Side-chain changes in an antibody Fv designed against dynein light chain

The target was dynein light chain from Steinernema, with the sequence: MKHLNIAQNSMQYDAGFEFATVHISSLPQPLLEEACNVASASMRNSDHELDVAIDLKRHFDEKHGGYWHCVVGRNFGSFVTHDDGNLCYFKVGKTSVLLFRTYTQLSHFLRCRPT

The starting Fv, numbered sequentially along each chain, was: VH: QVQLQQSGAELVRPGTSVKVSCKASGYTLFNQPFEWIKQRPGQGLEWIGVIDTSNGNINYNEKFRVKATLTADKSSSTAYMQLSSLTSDDSAVYFCARTEGAYWGQGTLVTVSA VL: DIVMTQAAPSVPVTPGESVSISCRSSKSLSKGSGYSMLFWFLQRPGQSPQVLIYRVSRLRSGVPDRFSGSGSGTAFTLRISRVEAEDVGVYYCMQRYNDLRTFGSGTRLEIK

Computed backbone of the complex, before any changes:
């Protein structure tokens, strides 16, 4: 399986109570599955999209380091800068999740602007 | 897909102990606790407890806190339940479940017979 | 501990008609946010239980939309419209308040 096992549109993963449909991913497969599972777990406990975004960001910051960022909603546009190989966009049920990472080295200095 | 495979049926004598295993396979191994449920013949479901494989934290139904001991092996994605001081009241099917009941094992029949 | 009561041990139904199954908790399941962690499971004869509904009213993917859940506080209802033969089995509610879980006593759905 390729490292960029980007869900080839229509790819679905059983995330327990809901299916996760991955539209774009440059994450390694284990991390992509982890993101889908964390999102689905958070959605089992809350309807608030902010809670899902918080749970994902904090989980990935703690487990994988760097600075992760997450947007959760039904319909949104996005245009972001991220570390190569560190972005995914998927749906759990009808809720869209964008998750991506940035670093803090020399490029961190260039990326220390407010979000 | 995600599967929970439980150990086979057990026929045991009163006063002994038995250990039931539940092995998770598939892609949803991330930080999901294992739950254990008892069902006596013709009876309803009774929750025994839950073990979080990531940190070993356990919550028991107080009814089972002395009877059952939950353990887990994170590296093999396997949870265990030991039942001690067995009596005929412990004869039941024991299920493991994961992801808040999204996945269930096939059940393990434990028969305690004098 | 929170006791979950399903007052009806069995409910007969004519195929194609609707049925409601009730579940009551001894204590409100509403936490500060207002969410109730109330689940519905079906156990068909000879099978392991399966979840149908979580968080009172949300269907697990793949569960037909003729199943629906409602309720709040201490009183909860599972409704099955257009009952089919495959719906036969025992229905359990379950609560997850904090880190403890309690199943209801079960309600057997029987086709007349």
């Amino acid at each position: 399986m390729k490292h960029l096992n980007i869900a080839q549109n229509s790819m679905q993963y059983d995330a327990g109570f809901e299916f996760a449909t991955v539209h774009i991913s440059s994450l390694p497969q284990p991390l992509l599955e982890e993101a889908c599972n964390v999102a689905s777990a958070s959605m089992r406990n809350s309807d608030h999209e902010l809670d899902v975004a918080i749970d994902l960001k904090r989980h990935f910051d703690e487990k994988h380091g760097g600075y992760w960022h997450c947007v959760v909603g039904r319909n949104f546009g996005s245009f972001v800068t991220h570390d190569d190989g560190n972005l995914c966009y998927f749906k759990v049920g009808k809720t869209s999740v964008l998750l991506f990472r940035t670093y803090t080295q020399l490029s961190h200095f260039l990326r220390c602007r407010p979000t | 897909q995600v599967q929970l495979q439980q150990s086979g049926a057990e026929l045991v004598r009163p006063g002994t102990s038995v250990k039931v295993s539940c092995k998770a396979s598939g892609y949803t191994l991330f930080n999901q606790p294992f739950e254990w449920i008892k069902q006596r013949p013709g009876q309803g479901l009774e929750w025994i407890g839950v073990i979080d494989t990531s940190n070993g934290n356990i919550n028991y139904n107080e009814k089972f806190r002395v009877k059952a001991t939950l353990t887990a092996d994170k590296s093999s994605s396997t949870a265990y339940m030991q039942l001690s001081s067995l009596t005929s009241d412990d004869s039941a099917v024991y299920f493991c479940a994961r992801t808040e009941g999204a996945y269930w094992g096939q059940g393990t029949l434990v028969t305690v017979s004098a | 501990d929170i006791v979950m009561t399903q007052a009806a041990p069995s409910v007969p139904v004519t195929p194609g008609e609707s049925v409601s199954i009730s579940c009551r908790s001894s204590k409100s399941l509403s936490k500060g946010s207002g969410y109730s962690m109330l689940f519905w499971f079906l156990q068909r004869p000879g099978q392991s239980p399966q979840v149908l509904i979580y968080r009172v009213s949300r269907l697990r993917s793949g569960v037909p939309d003729r199943f629906s859940g409602s309720g709040s506080g201490t009183a909860f209802t599972l409704r099955i419209s257009r009952v089919e033969a495959e719906d036969v089995g025992v229905y359990y509610c379950m609560q997850r308040y904090n880190d403890l879980r309690t199943f209801g006593s079960g309600t057997r759905l029987e086709i007349k």

All structures, and all judgments of whether a change strengthened, weakened or preserved binding, were computed rather than measured.

The binder bearing heavy F30Y and light M37Q was predicted to outperform the starting design. In CDR-H1, Phe30 had rested against target Asn37, Val38 and His59, whereas Tyr30 lay against Glu34, His59 and Lys63. In CDR-L1, Met37 had only grazed target Arg44 and Asn45, but the Gln37 amide hydrogen-bonded to the backbone of the former and to the latter. Heavy Glu100 also gained a salt bridge to target Arg44. Both changes were kept, their separate contributions unknown.

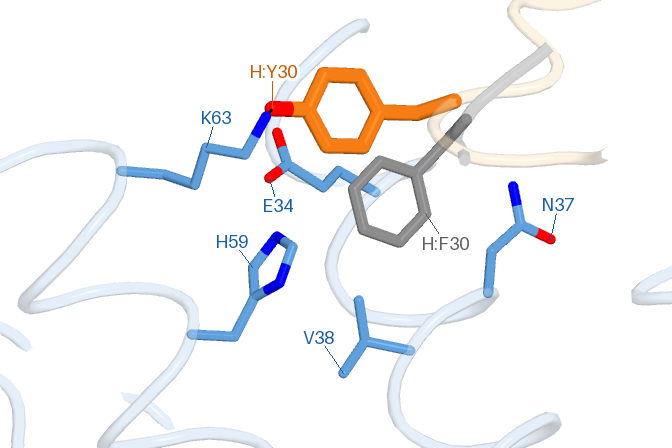
Heavy F30Y near target Glu34, Asn37, Val38, His59 and Lys63, with the old side chain gray, the new one orange and target residues blue. Dashes in these pictures mark polar contacts in a single prediction; the text follows the consensus of the predictions, so the two can differ.

Heavy T28I with heavy Y30K was likely a further improvement in predicted binding. Thr28 had made a backbone hydrogen bond to target Glu33, yet Ile28 only brushed Tyr13 and Asp14, and Lys30 traded the tyrosine's packing for faint contact with Glu33 and Asn37. The benefit may have come from an accompanying shift in pose, which brought heavy Val2, Tyr27 and Leu29 onto the target strand at Tyr13 and Asp14. Both changes were carried forward.

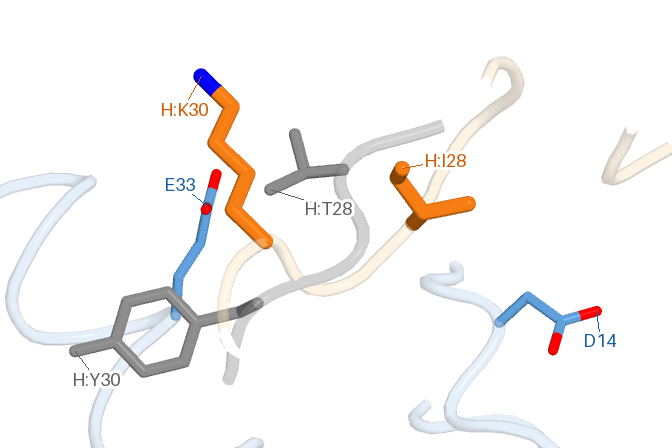
Heavy T28I and Y30K near target Asp14 and Glu33, with the old binder laid onto the new pose.

Heavy N31D was evaluated alone and was predicted to bind more weakly than the best design so far. Asn31 had lain against Asn37 of the target helix, while Asp31 found no stable partner. Since the two side chains are similar in size, the added negative charge, near target Glu33 and Glu34, was a plausible cause. Asn31 was retained.

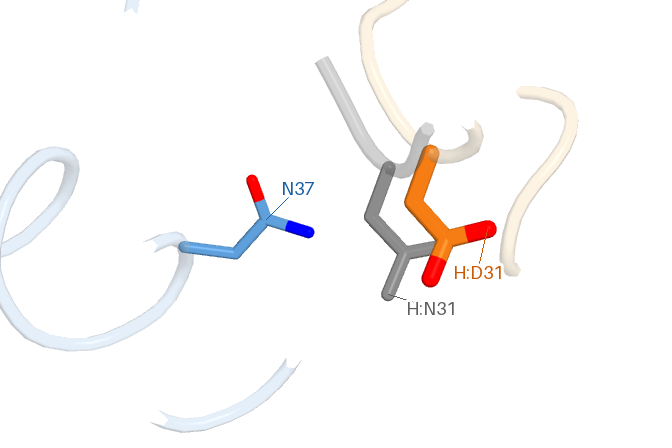
Heavy N31D beside target Asn37.

Introducing heavy A102V and light Y35N sharply lowered the predicted affinity. In CDR-H3, Val102 met target Gly16 and Phe17 as alanine had, but in CDR-L1, Asn35 kept little of the tyrosine's contact with target Asp47. Heavy Val2 and Tyr27 also lost hold of target Asp14. Either crowding by the branched valine or lost packing at light position 35 could have been responsible, and neither change was kept.

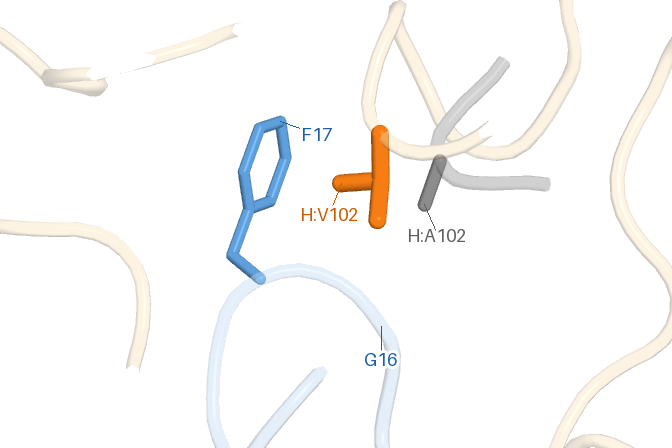
Heavy A102V against target Gly16 and Phe17.

The binder bearing heavy E100N and light R96D fell far short of the best design so far in the predictions and could not be placed reliably on the target. Glu100 in CDR-H3 had touched target Phe17 and paired with Arg44, and Arg96 in CDR-L3 had hydrogen-bonded to target Asn45. Removing one charge and reversing the other probably disrupted polar recognition of the end of this helix. The pair was discarded.

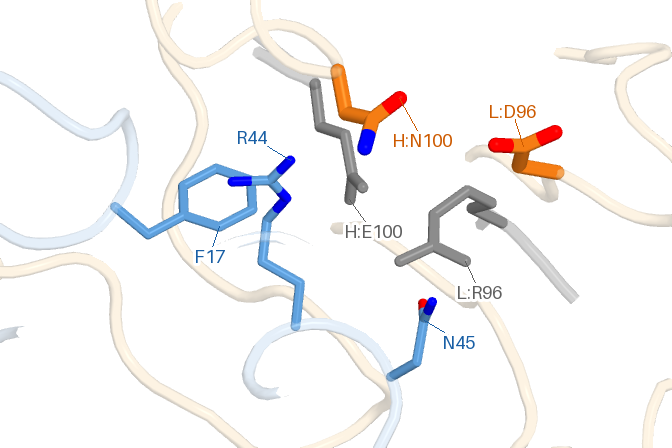
Heavy E100N and light R96D with target Phe17, Arg44 and Asn45.

Heavy P33V with light R55D was likely a major setback for predicted binding, again leaving no dependable pose. Pro33 in CDR-H1 had only skimmed target Arg44, whereas Arg55 in CDR-L2 had hydrogen-bonded to the backbone of target Met43 and formed a salt bridge with Asp47. An aspartate there would set like charges together, although losing the proline may also have altered the heavy-chain loop. Neither was adopted.

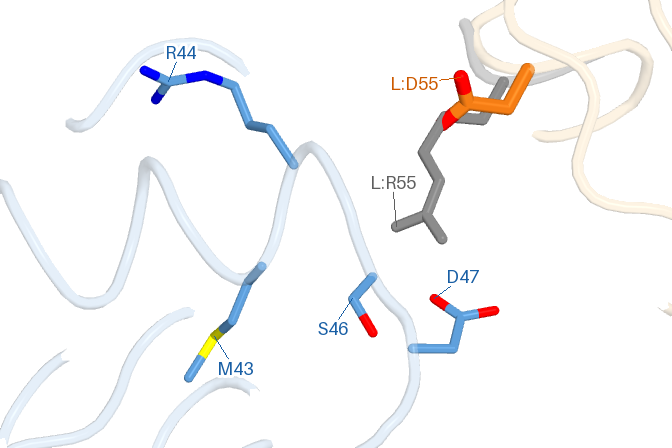
Light R55D near target Met43, Arg44 and Asp47, with the variant laid onto the earlier pose.

When heavy L29N and T99D were evaluated, the modelled binder bound more weakly than the best design so far. Leu29 had nestled among target Tyr13, Ala15, Glu33, Cys36 and Asn37, between strand and helix. In a shifted pose, the polar Asn29 left this largely nonpolar niche and merely brushed Asn37, Val38 and His59. In CDR-H3, Thr99 had sat against target Gly16 and Arg44, but Asp99 only grazed Phe17 and Arg44, forming no salt bridge despite its charge. Both were rejected.

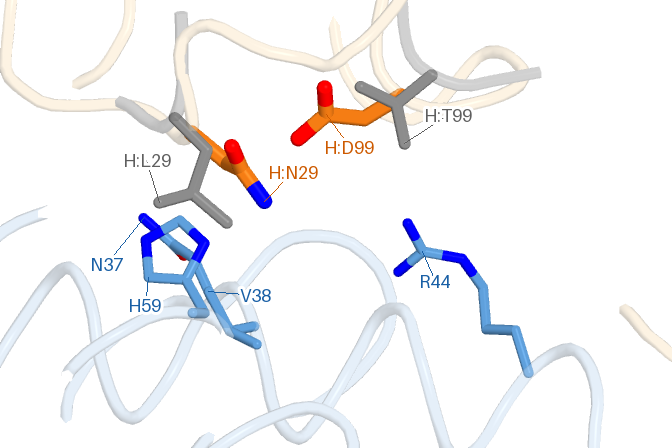
Heavy L29N and T99D near target Asn37, Val38, Arg44 and His59, with the old binder laid onto the new pose.

Introducing heavy L29F and N31D reduced the computed affinity. Phe29 preserved much of the leucine's packing but lost target Tyr13, Asp31 again lacked a steady partner, and heavy Tyr27 lost its backbone hydrogen bond to target Asp14. The pair was dropped, but because N31D had been unfavorable alone, it said little about the phenylalanine.

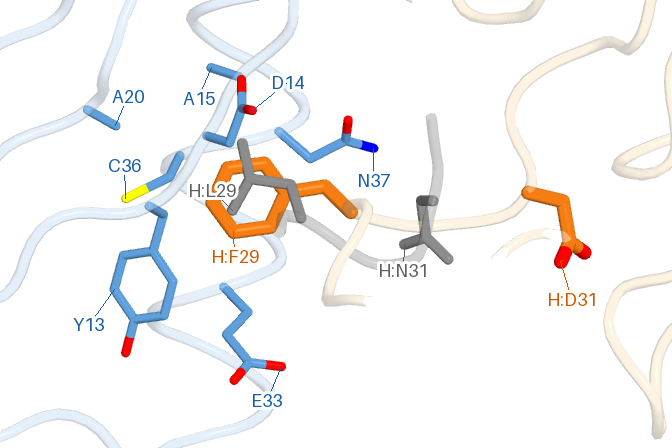
Heavy L29F and N31D with target Tyr13, Ala15, Glu33, Cys36 and Asn37.

The variant bearing heavy Y27F and L29F was expected to underperform the best design so far. Phe27 made no lasting contact where Tyr27 had bonded to the backbone of target Asp14, and Phe29 retained only target Asn37. A backbone bond does not directly need the tyrosine hydroxyl, so its loss in both Phe29 variants suggested that the larger ring displaced the loop. Neither change was kept.

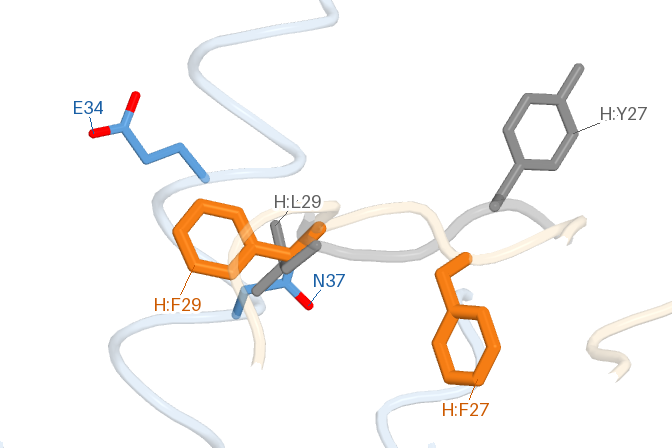
Heavy Y27F and L29F near target Glu34 and Asn37, with the old binder laid onto the new pose.

Heavy L29M with heavy E100H was likely a severe setback, as the prediction gave no trustworthy arrangement of the complex. Methionine is nonpolar but more flexible than the leucine that had lain between target strand and helix, and histidine could not reproduce the salt bridge from Glu100 to target Arg44. Both variants lacking this glutamate had fared very poorly, though each carried another change. The pair was set aside.

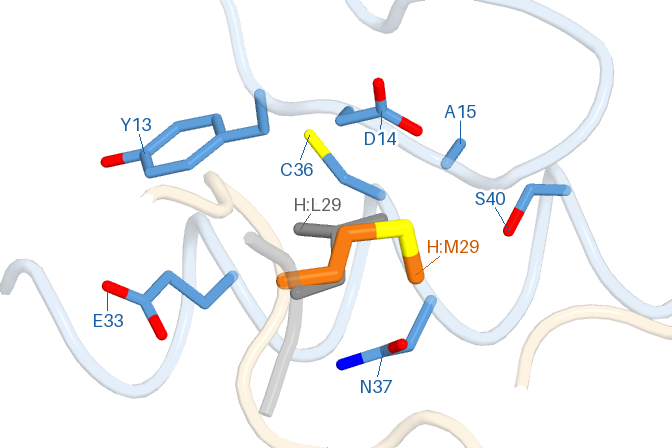
Heavy L29M among target Tyr13, Ala15, Cys36 and Asn37, with the variant laid onto the earlier pose.

Light Y54F and R55F were evaluated together and gave far weaker predicted binding, with an uncertain pose. Framework Tyr54 had rested on target Phe17 and hydrogen-bonded to Glu18, and Arg55 had engaged target Met43 and Asp47. Phenylalanine side chains could supply none of these polar bonds, which probably explained the loss. The original residues stayed.

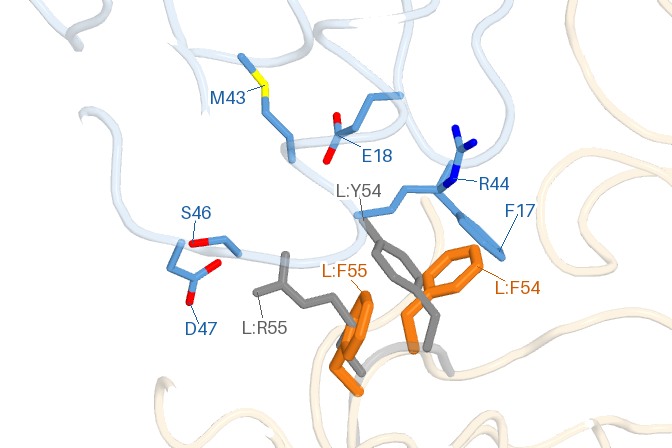
Light Y54F and R55F near target Phe17, Glu18, Met43 and Asp47, with the variant laid onto the earlier pose.

Introducing light Y35I and Y97S raised the predicted affinity. Ile35 lay against target Asp47 as tyrosine had, and position 97 in CDR-L3 had no steady contact before or after, so the contacts did not explain the gain. They did suggest that position 35 needed no aromatic ring. Both changes were carried forward.

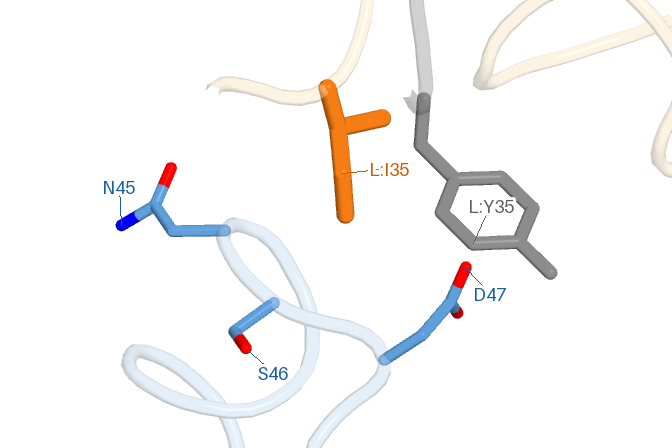
Light Y35I beside target Asn45, Ser46 and Asp47.

The binder bearing heavy Y103H was predicted to outperform the best design so far. At the end of CDR-H3, Tyr103 had hydrogen-bonded to target Asp14 and lain against both it and Gly16. His103 gave up Gly16 but preserved the bond and packing at Asp14. The smaller imidazole, which can carry a positive charge, may have suited this carboxylate better, and it was retained.

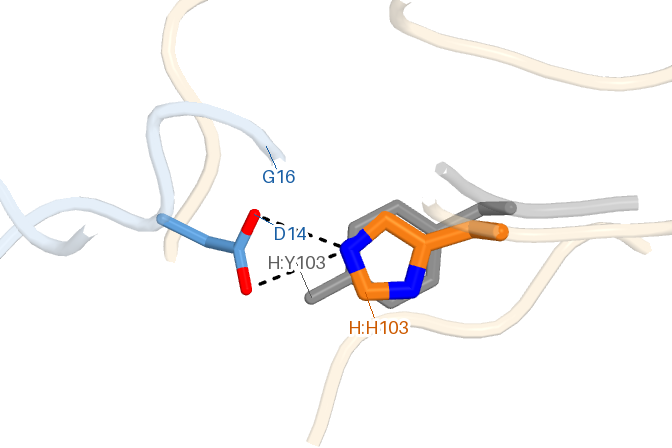
Heavy Y103H with target Asp14 and Gly16.

Light G32S with light S33N was likely neutral for predicted binding. Neither original CDR-L1 residue had touched the target consistently, nor did Ser32, but Asn33 hydrogen-bonded to the backbone of target Asn45. This gain was perhaps offset as heavy Gln32 and Thr99 lost target Arg44 and light Ile35 lost Asp47. The changes were not adopted.

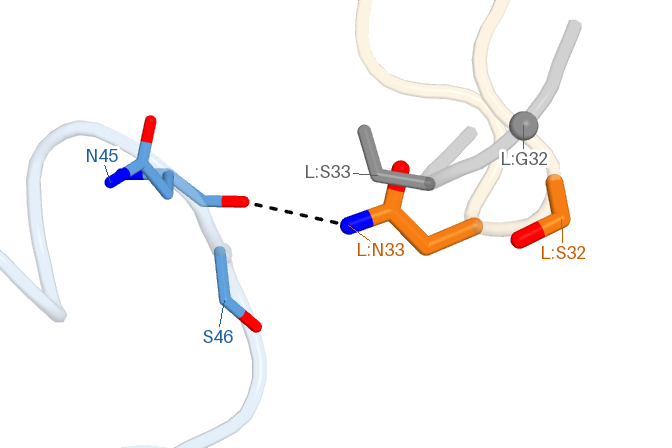
Light G32S and S33N near target Asn45 and Ser46.

On evaluation, heavy T53A with T99W was predicted to bind much more weakly than the best design so far. Position 53 in CDR-H2 made no stable contact with either side chain. Trp99 kept the threonine's contact with target Arg44 but lost Gly16. The indole may have been too bulky there, although an indirect effect of T53A could not be excluded. Both were rejected.

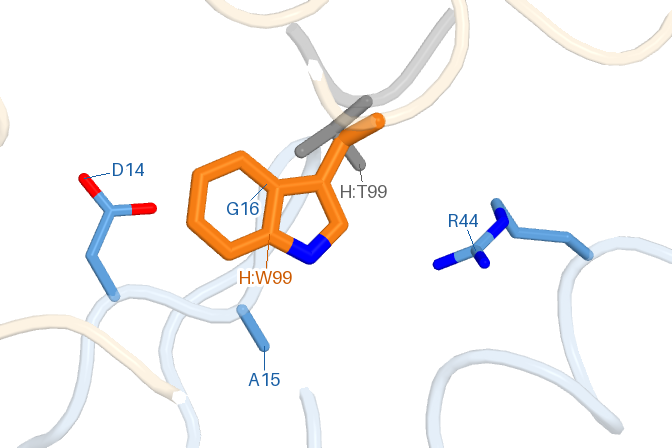
Heavy T99W near target Gly16 and Arg44.

Introducing heavy L29N and K30Y lowered the modelled affinity. Leu29 had filled its niche and made a backbone hydrogen bond to target Asp14, whereas Asn29 only grazed Lys63. Tyr30 lightly met target Glu34 and Asn37, little more than Lys30 had done. As in the earlier Asn29 variant, the pose shifted and heavy Val2 and Tyr27 released target Asp14, suggesting that leucine helped anchor this region. The pair was discarded.

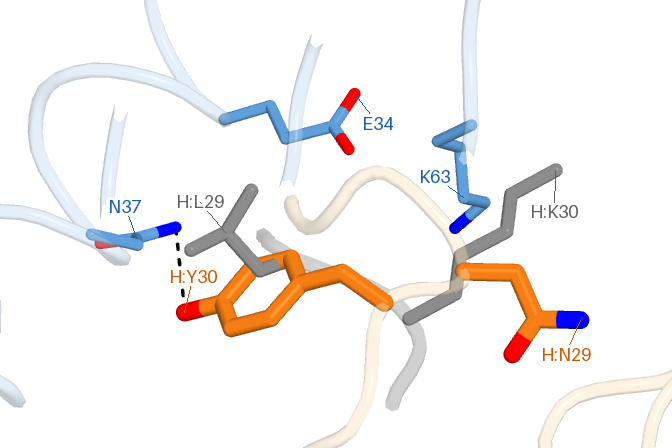
Heavy L29N and K30Y near target Glu34, Asn37 and Lys63, with the old binder laid onto the new pose.

The best design overall carried heavy T28I, F30K and Y103H with light Y35I, M37Q and Y97S. It was predicted to bind far better than the starting design, with moderate confidence in its interface. Its sequence was: VH: QVQLQQSGAELVRPGTSVKVSCKASGYILKNQPFEWIKQRPGQGLEWIGVIDTSNGNINYNEKFRVKATLTADKSSSTAYMQLSSLTSDDSAVYFCARTEGAHWGQGTLVTVSA VL: DIVMTQAAPSVPVTPGESVSISCRSSKSLSKGSGISQLFWFLQRPGQSPQVLIYRVSRLRSGVPDRFSGSGSGTAFTLRISRVEAEDVGVYYCMQRSNDLRTFGSGTRLEIK

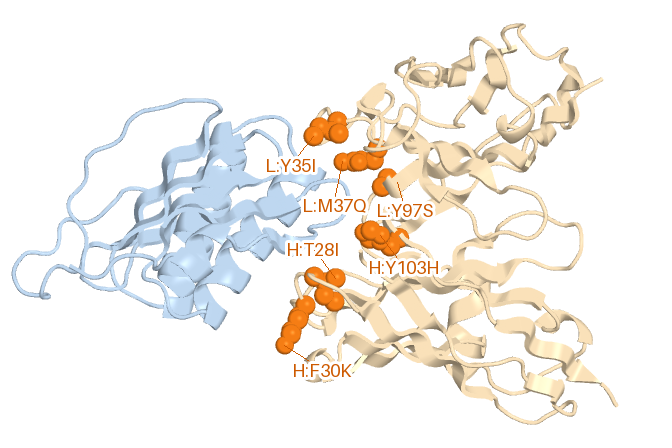
The final complex, with the target pale blue, the binder pale orange and side chains differing from the start as orange spheres.

On the heavy chain, the predictions favored leucine at position 29 between the target's strand and helix, and histidine at 103 joining Val2 and the Tyr27 backbone at target Asp14. They favored neutral amides at 31 and 32 near target Asn37, compact Thr99 and Ala102 against target Gly16, and glutamate at 100, although its salt bridge to Arg44 was absent from the final model. On the light chain, Phe39, Val51, Tyr54 and Arg60 surrounded target Phe17, with Tyr54 also bonding to Glu18. Target Met43 to Asp47 was best served by hydrogen-bond donors and positive charge, namely Gln37, Arg55, Arg58 and Arg96, with nonpolar Ile35 alongside. The predictions argued most directly against aspartate at heavy 31. Less certainly, since these changes came in pairs, they disfavored replacing heavy Leu29 or Glu100, adding charge or bulk at heavy 99, and removing light Arg55 or Arg96.